# Nanobody substitutions against KdsC

The target is the bacterial 3-deoxy-D-manno-octulosonate 8-phosphate phosphatase KdsC.

Target sequence: MTKKLNFSDIEILVFDVDGVLTDGKIYLSENGVETKTFFAHDGAGMKLAKKSGLKVGMISARTSHAASLRAKELGVDFYIEGCKDKYKALKPLLEEFKIDVKNLFYMGDDIVDIELLKLAAISATVPNAPEYIKDCADFVTSKNGGCGAVREVCDIILKEKGLLLKFLNSL

Starting nanobody, numbered sequentially along the chain: QVQLQESGGGLVQAGGSLRLSCKASGIISKNYLVTWYRQAPGKERELVALILPYDLTDTVDSVKGRFTISRDNVQNTVYLEMNNLKPEDTAVYYCNALNGERDENYWGQGTQVTVSS

In silico complex, binder last:
């Protein structure tokens, strides 16, 4: 990261699916079956963040059975799909958790993410995102979407908040 | 299944250095968080250092600047470089490998480090 960011107030991590948890490719068969590929390291990072006391959520403009299965497998605090306005969809959940955008980390990679990238206390995008998306985020990961970008973020946040050491000492 | 074996312990004079190794019998993917713990006689086990995927590391304050953790993915081994050793560093050192995705948690048998004054 090129500037020092303060993660101390982050309480909730919210990740876009396509292009962030995945490589952004959409695999369609001749029968119309959609397939997604997820990276195990990203999942391990999300689970560790949750075990360390953070809320973890997924959000997508698309509906996808594969993404829904992944959300259940990871045990995320919420999964929002099929939304055209991501902040409008997310806002009621933040209110339910009594969490403000000042406590929000957001990661996304496309136009639909711009509002949340700007509103979140800290935001990130991936190397393959367009420059105008990178301009909206606080930093760009070194790893690509679907290839460790989410793990990189989880590790940074957990280390900077001291939560990883605290969790490991409780083992 | 993963089995961990620590090595590199021994007797060393205060101010000396040792390098501990934690070698895995199975493949430790980048998905594993690897941690060194130590336990002195009559004391509870305490965390010393950790290495995350992509080699992000952290150490506890009592060893900061003296201990360094690193990984060699070719050798499937995690190292703990211990410099400027003090008598209070005397303990059995254990490595632990954790994979949160699969809830896998593996411990080694430990290696004794003794620092004489």
């Amino acid at each position: 990261m090129t500037k020092k960011l303060n993660f101390s107030d982050i309480e909730i991590l919210v990740f876009d699916v396509d292009g962030v948890l995945t490589d952004g490719k959409i695999y369609l068969s001749e029968n119309g079956v959609e397939t997604k590929t997820f990276f195990a390291h990203d999942g391990a990072g999300m689970k560790l963040a949750k075990k360390s006391g953070l809320k973890v959520g997924m959000i997508s403009a698309r509906t996808s059975h594969a993404a829904s299965l992944r959300a259940k497998e990871l045990g995320v605090d919420f999964y929002i799909e099929g939304c055209k306005d991501k902040y409008k969809a997310l806002k009621p959940l933040l209110e339910e958790f009594k969490i403000d955008v000042k406590n929000l980390f957001y990661m996304g990679d496309d136009i639909v993410d711009i509002e949340l990238l700007k509103l979140a206390a800290i935001s990130a995008t991936v190397p393959n995102a367009p420059e105008y998306i990178k301009d909206c985020a606080d930093f760009v990961t070194s790893k690509n979407g679907g290839c460790g970008a989410v793990r990189e973020v989880c590790d940074i946040i957990l280390k900077e908040k001291g939560l990883l050491l605290k969790f490991l000492n409780s083992l | 299944q993963v089995q961990l074996q620590e090595s590199g312990g021994g007797l060393v004079q205060a101010g000396g250095s040792l390098r501990l190794s934690c070698k895995a019998s199975g493949i430790i993917s980048k998905n594993y968080l690897v941690t060194w713990y130590r336990q002195a006689p009559g004391k509870e086990r305490e965390l010393v250092a950790l290495i995350l995927p992509y080699d992000l590391t952290d150490t506890v304050d009592s060893v900061k600047g003296r201990f360094t953790i690193s990984r060699d993915n070719v050798q499937n081994t995690v190292y703990l470089e211990m410099n400027n050793l003090k008598p209070e560093d005397t303990a059995v050192y254990y490595c632990n490998a954790l994979n949160g995705e699969r809830d896998e948690n593996y411990w080694g048998q430990g290696t004794q480090v003794t620092v004489s004054s």

Every structure and every effect on binding here is a computational prediction, not a measurement.

## D103L

Problem: Does D103L, in CDR3, leave the nanobody binding better or worse than the starting design, our first template?

Solution: Neither; predicted binding is about equal. The binder's D103 forms a salt bridge with target K51, which leucine cannot do, and the new side chain's placement is uncertain. The bridge therefore seems to contribute little. The template keeps D103.

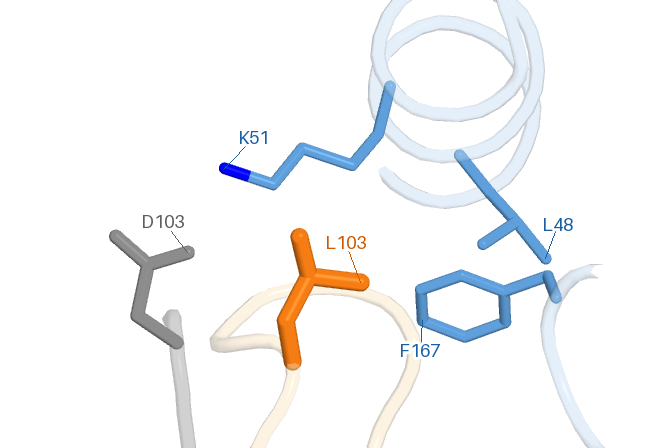
D103L is shown with the old side chain in gray, the new one in orange, and target L48, K51 and F167 in blue. Here and below, any dashes link polar atoms that lie close in one sampled model; the text goes by what most predictions agree on, which may be fewer bonds.

## L56T

Problem: Does L56T, in CDR2, make the nanobody a weaker binder?

Solution: Yes, it is predicted to be weaker. The binder's L56 rests against D155 and K159 on a target helix, whereas threonine cannot be placed reliably. A shorter, more polar side chain may cover the carbon portions of those residues less well. The template is unchanged.

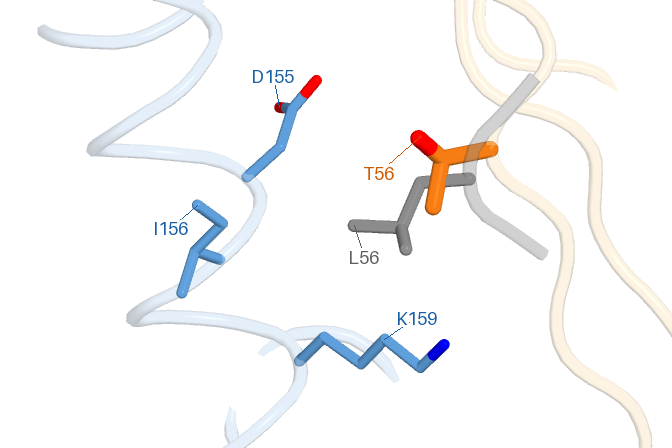
L56T is shown beside target D155, I156 and K159.

## L33N + D103L

Problem: Should we expect L33N + D103L, in CDR1 and CDR3 respectively, to boost binding?

Solution: No, expect a decline. In the template, L33 lies against target L164 and L168, and D103 pairs with target K51; neither replacement has a well-defined position. Since D103L alone is neutral, suspicion falls on L33N, which puts a polar amide where hydrophobic side chains meet. Neither substitution is kept.

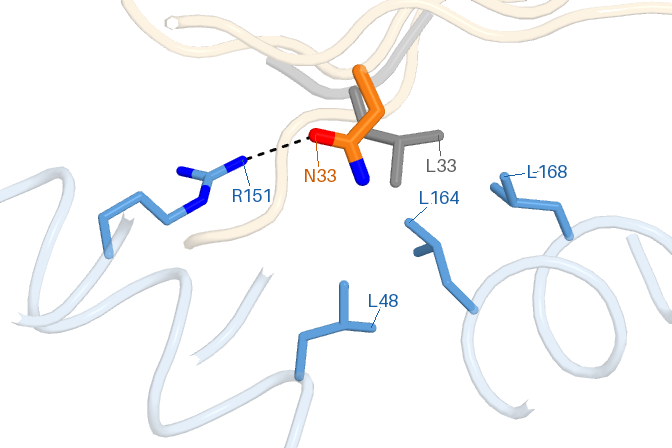
L33N is shown with target L48, R151, L164 and L168.

## T35I

Problem: Is the interaction likely to be reinforced by T35I, in CDR1?

Solution: No, the prediction is that it is undermined. The binder's T35 only grazes target L168. Isoleucine might seem a natural partner for that leucine, but its placement is unresolved, and the contacts do not explain the decline. T35 stays.

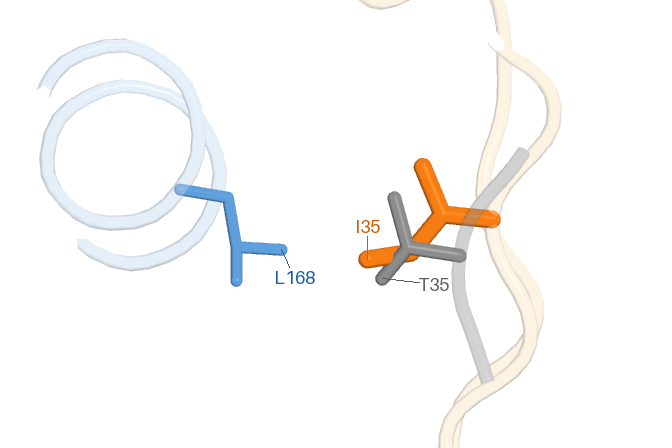
T35I is shown near target L168.

## L56M

Problem: Were the binder to carry L56M in CDR2, how would it fare relative to the template?

Solution: It is predicted to fare better. Methionine keeps leucine's contacts with target D155 and K159 and also reaches I156, while the backbone of binder T57 gains a hydrogen bond to K159. Taken with L56T, this suggests that the helix surface suits a long, flexible, nonpolar side chain. This mutant becomes the template.

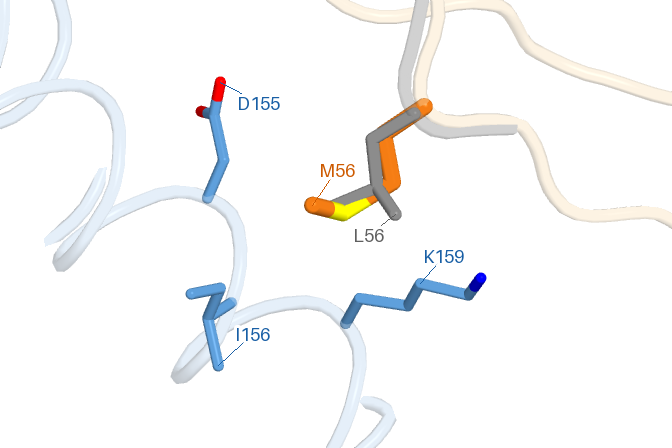
L56M is shown beside target D155, I156 and K159.

## P53Q

Problem: Does P53Q, in CDR2, leave binding better or worse than in the template?

Solution: Predicted binding is far worse. The binder's P53 sits against target R151, and where glutamine would settle is unclear. The site may prefer a compact nonpolar residue to a long polar one. The template retains P53.

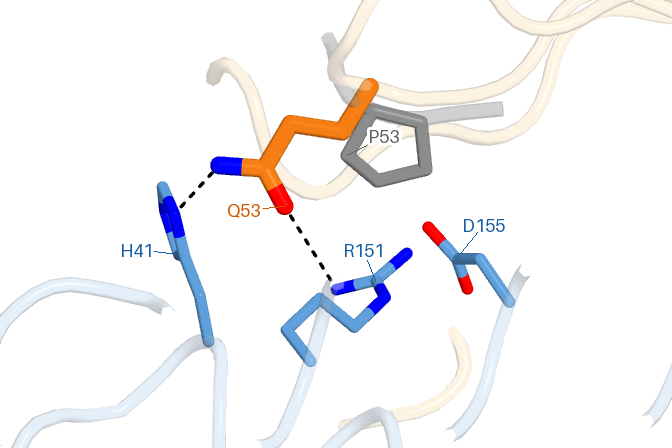
P53Q is shown with target H41, R151 and D155.

## D58I

Problem: Does D58I, in CDR2, weaken the hold on the target?

Solution: No, computed binding is essentially unchanged. Isoleucine lies against target K159 and L165 just as aspartate does, although binder L50 loses touch with L165. The negative charge thus appears dispensable, even next to a lysine. The substitution is not carried forward.

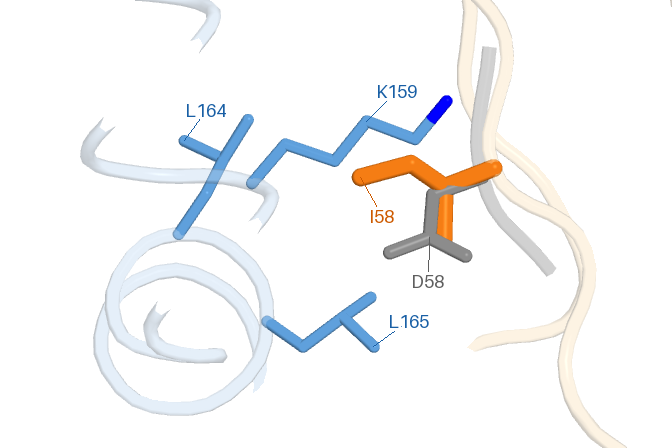
D58I is shown beside target K159, L164 and L165.

## L50A

Problem: Should we expect a boost in binding from L50A, in CDR2?

Solution: Yes, a large boost is predicted. The binder's L50 presses against target L164, L165 and L168, whereas alanine merely brushes L168. Elsewhere, binder L98 gains contact with target F167, and binder L33 loses contact with target L164.

How could giving up hydrophobic contacts help? One possibility is that leucine crowds this helix, and trimming it lets the surfaces settle together more comfortably. This mutant becomes the template.

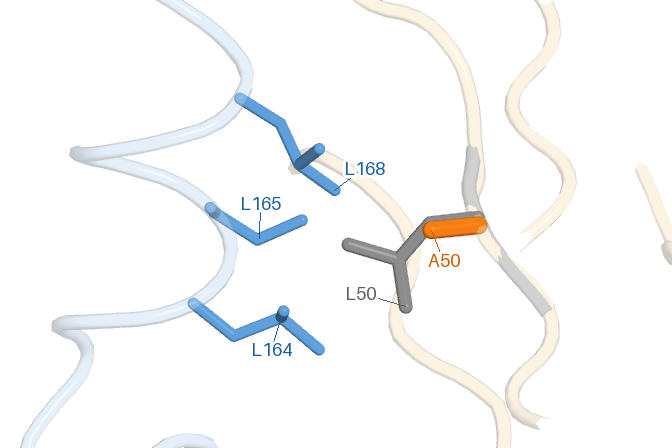
L50A is shown with target L164, L165 and L168.

## P53V + Y54F

Problem: Is P53V + Y54F, at neighboring CDR2 positions, likely to reinforce the interaction?

Solution: Yes, the modelled interaction is stronger. Valine keeps proline's contact with target R151 and adds H41. Phenylalanine gives up tyrosine's hydrogen bond to target H41 but rests against that residue, and still meets K143, G148 and R151. The salt bridge from binder D103 to target K51 disappears.

A closer nonpolar fit around H41 may explain the gain, but neither substitution can be credited alone. Both enter the template.

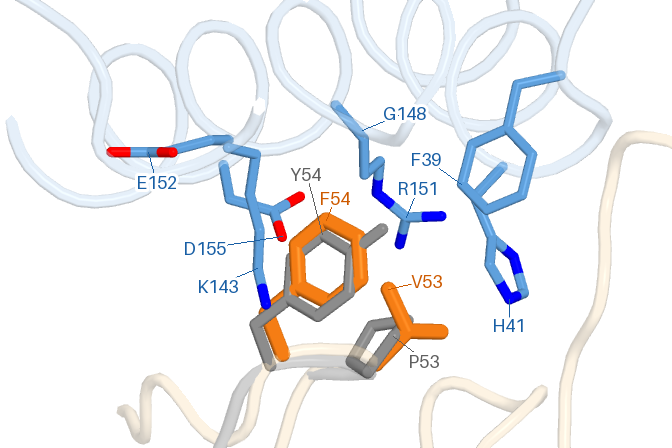
P53V + Y54F is shown among target residues including H41, K143, G148 and R151.

## D58G

Problem: With D58G in CDR2, how would the binder compare with the template?

Solution: It is expected to fare far worse. The binder's D58 leans on target K159 and L165, while glycine makes no lasting contact; the D103 bridge to target K51 returns without rescuing the mutant. Because isoleucine is tolerated here in an earlier template, the likely cause is lost side-chain bulk or a looser backbone rather than lost charge. D58 stays.

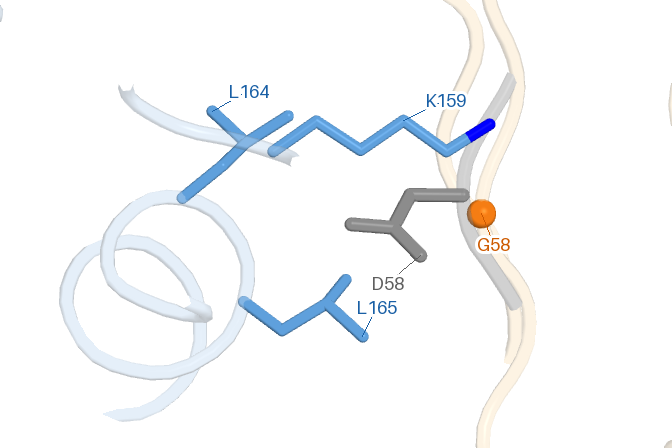
D58G is shown beside target K159, L164 and L165.

## T59H

Problem: Is binding better or worse than in the template once CDR2 carries T59H?

Solution: Neither; the two are predicted to bind about equally. Threonine and histidine both just skim target L165, so this position probably lies at the margin of the interface. Binder D103 regains its bridge to target K51, with no evident benefit. The template keeps T59.

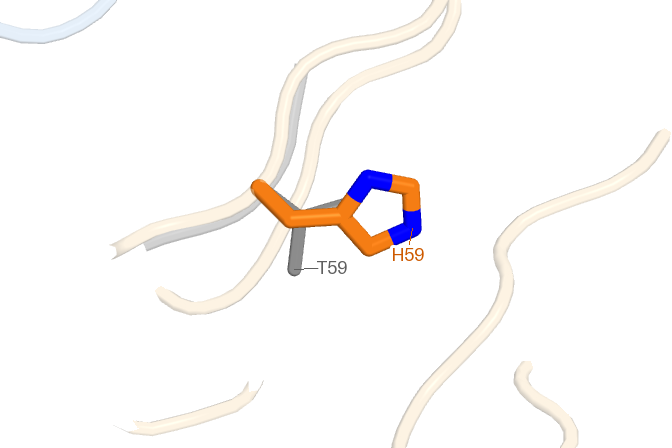
T59H is shown with no target residue close enough to be drawn.

## F54H

Problem: Does F54H, in CDR2, make this a weaker binder?

Solution: Yes, it is predicted to be far weaker. The binder's F54 nestles against target H41, K143, G148 and R151. Histidine retains K143 and picks up E152 but loses the others. Its smaller, more polar ring seems unable to fill the site as a phenyl ring does. F54 stays.

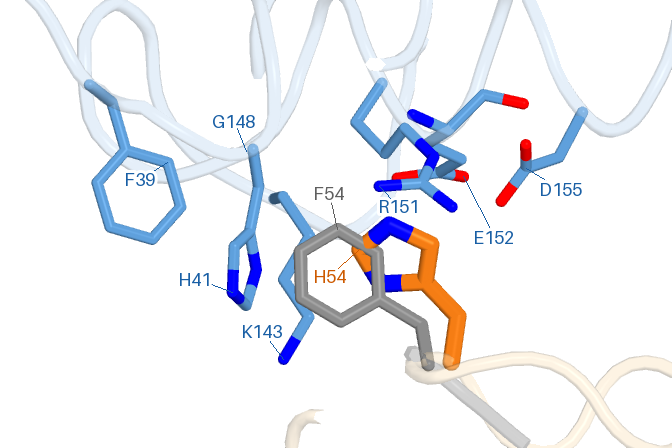
F54H is shown among target residues including H41, K143, G148, R151 and E152.

## V53Q

Problem: Should we expect V53Q, in CDR2, to boost binding?

Solution: No, expect a steep decline. Glutamine keeps valine's contacts with target H41 and R151 and adds hydrogen bonds to both, so the contacts alone do not explain the result. A polar group must shed water to enter an interface, and these bonds may not repay that cost. This agrees with P53Q, and V53 stays.

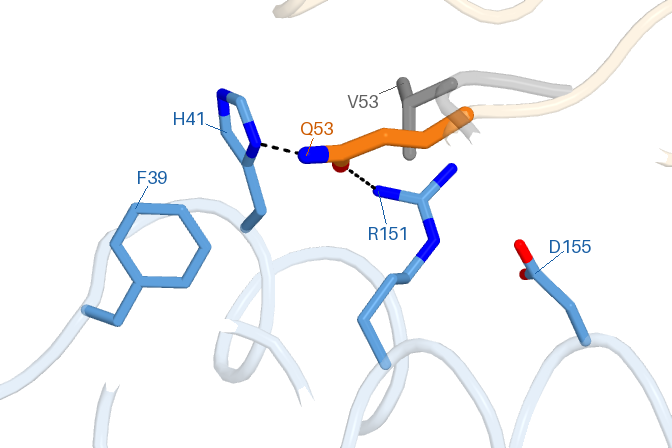
V53Q is shown with target F39, H41, R151 and D155.

## V53D

Problem: Is the interaction likely to be reinforced by V53D, at the same position?

Solution: No, it is predicted to be badly undermined. Like valine, aspartate touches target H41 and R151, and it adds a hydrogen bond to H41 and a salt bridge with R151. Binder N31 switches its hydrogen bond from H41 to R151, and binder D103 again pairs with target K51.

Burying a charge may cost more than the new partners return, so the site again appears to prefer a nonpolar residue. The template is unchanged.

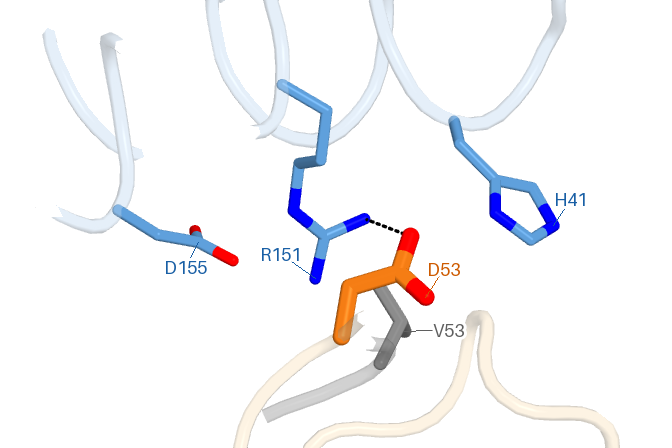
V53D is shown with target H41, R151 and D155.

## L98I

Problem: Were CDR3 to carry L98I, how would the binder fare relative to the template?

Solution: It is predicted to fare worse. The binder's L98 lies against target F167, whereas isoleucine makes only glancing contact with L168 and L171. The two side chains match in size, so shape is the probable cause: branching nearer the backbone may keep isoleucine from meeting the ring. L98 stays.

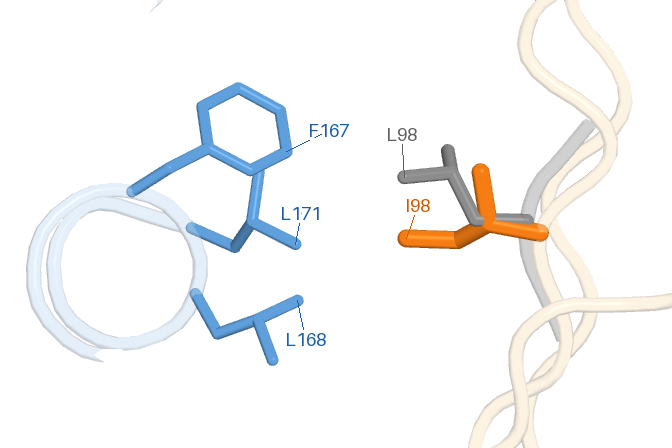
L98I is shown beside target F167, L168 and L171.

## E101Y

Problem: Does E101Y, in CDR3, leave the nanobody binding better or worse than the template?

Solution: Neither; computed binding is about level. The binder's E101 rests on target A40, G43 and A44 and forms salt bridges with K47 and R70, but sits near the like-charged E73.

Tyrosine extends the packing to target K47, R70 and L74, and hydrogen bonds to R70, E73 and, through its backbone, K47. Broader contact and relief from repulsion may roughly offset the lost salt bridges. The template keeps E101.

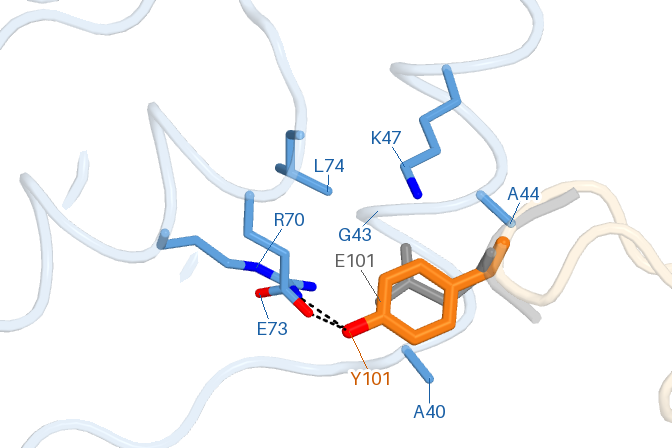
E101Y is shown among target A40, G43, A44, K47, R70, E73 and L74.

## The resulting design

The best design carries L50A + P53V + Y54F + L56M. It is predicted to bind far better than the starting nanobody, and its interface is modelled with confidence.

Final sequence: QVQLQESGGGLVQAGGSLRLSCKASGIISKNYLVTWYRQAPGKERELVAAILVFDMTDTVDSVKGRFTISRDNVQNTVYLEMNNLKPEDTAVYYCNALNGERDENYWGQGTQVTVSS

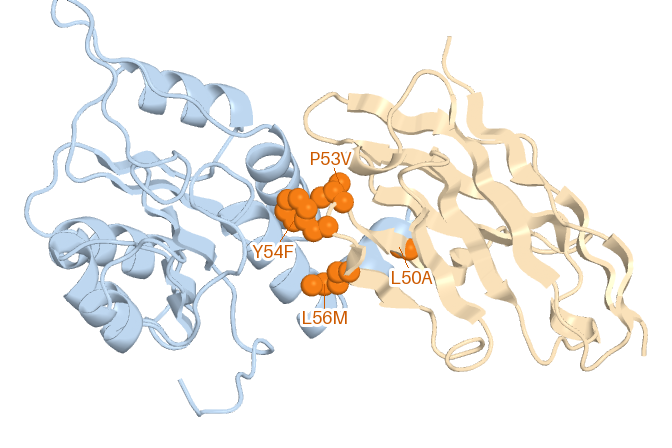
The whole final complex is shown with the target in pale blue, the binder in pale orange, and side chains that differ from the start as orange spheres.

## What does KdsC want from a binder?

The predictions favor a well-fitted, largely nonpolar CDR2. Binder positions 53 and 54 do best with a compact valine and a phenyl ring against target H41 and R151. Position 56 suits methionine, which reaches along target D155, I156 and K159. Position 58 appears to need a side chain against target K159 and L165, with either aspartate or isoleucine serving.

Along the target's hydrophobic stretch from L164 to L168, the predictions favor a small alanine at binder position 50 and leucines at 33 and 98. Framework residues Y37, R45 and L47 also contact this end of the target, though no mutant tests them. There is more latitude at binder positions 59, 101 and 103, where the substitutions tried make little difference.

The predictions argue against glutamine or aspartate at 53, histidine at 54, threonine at 56, glycine at 58, isoleucine at 35 or 98, and probably asparagine at 33. On this surface, they favor side chains of suitable size and shape over added hydrogen bonds or salt bridges.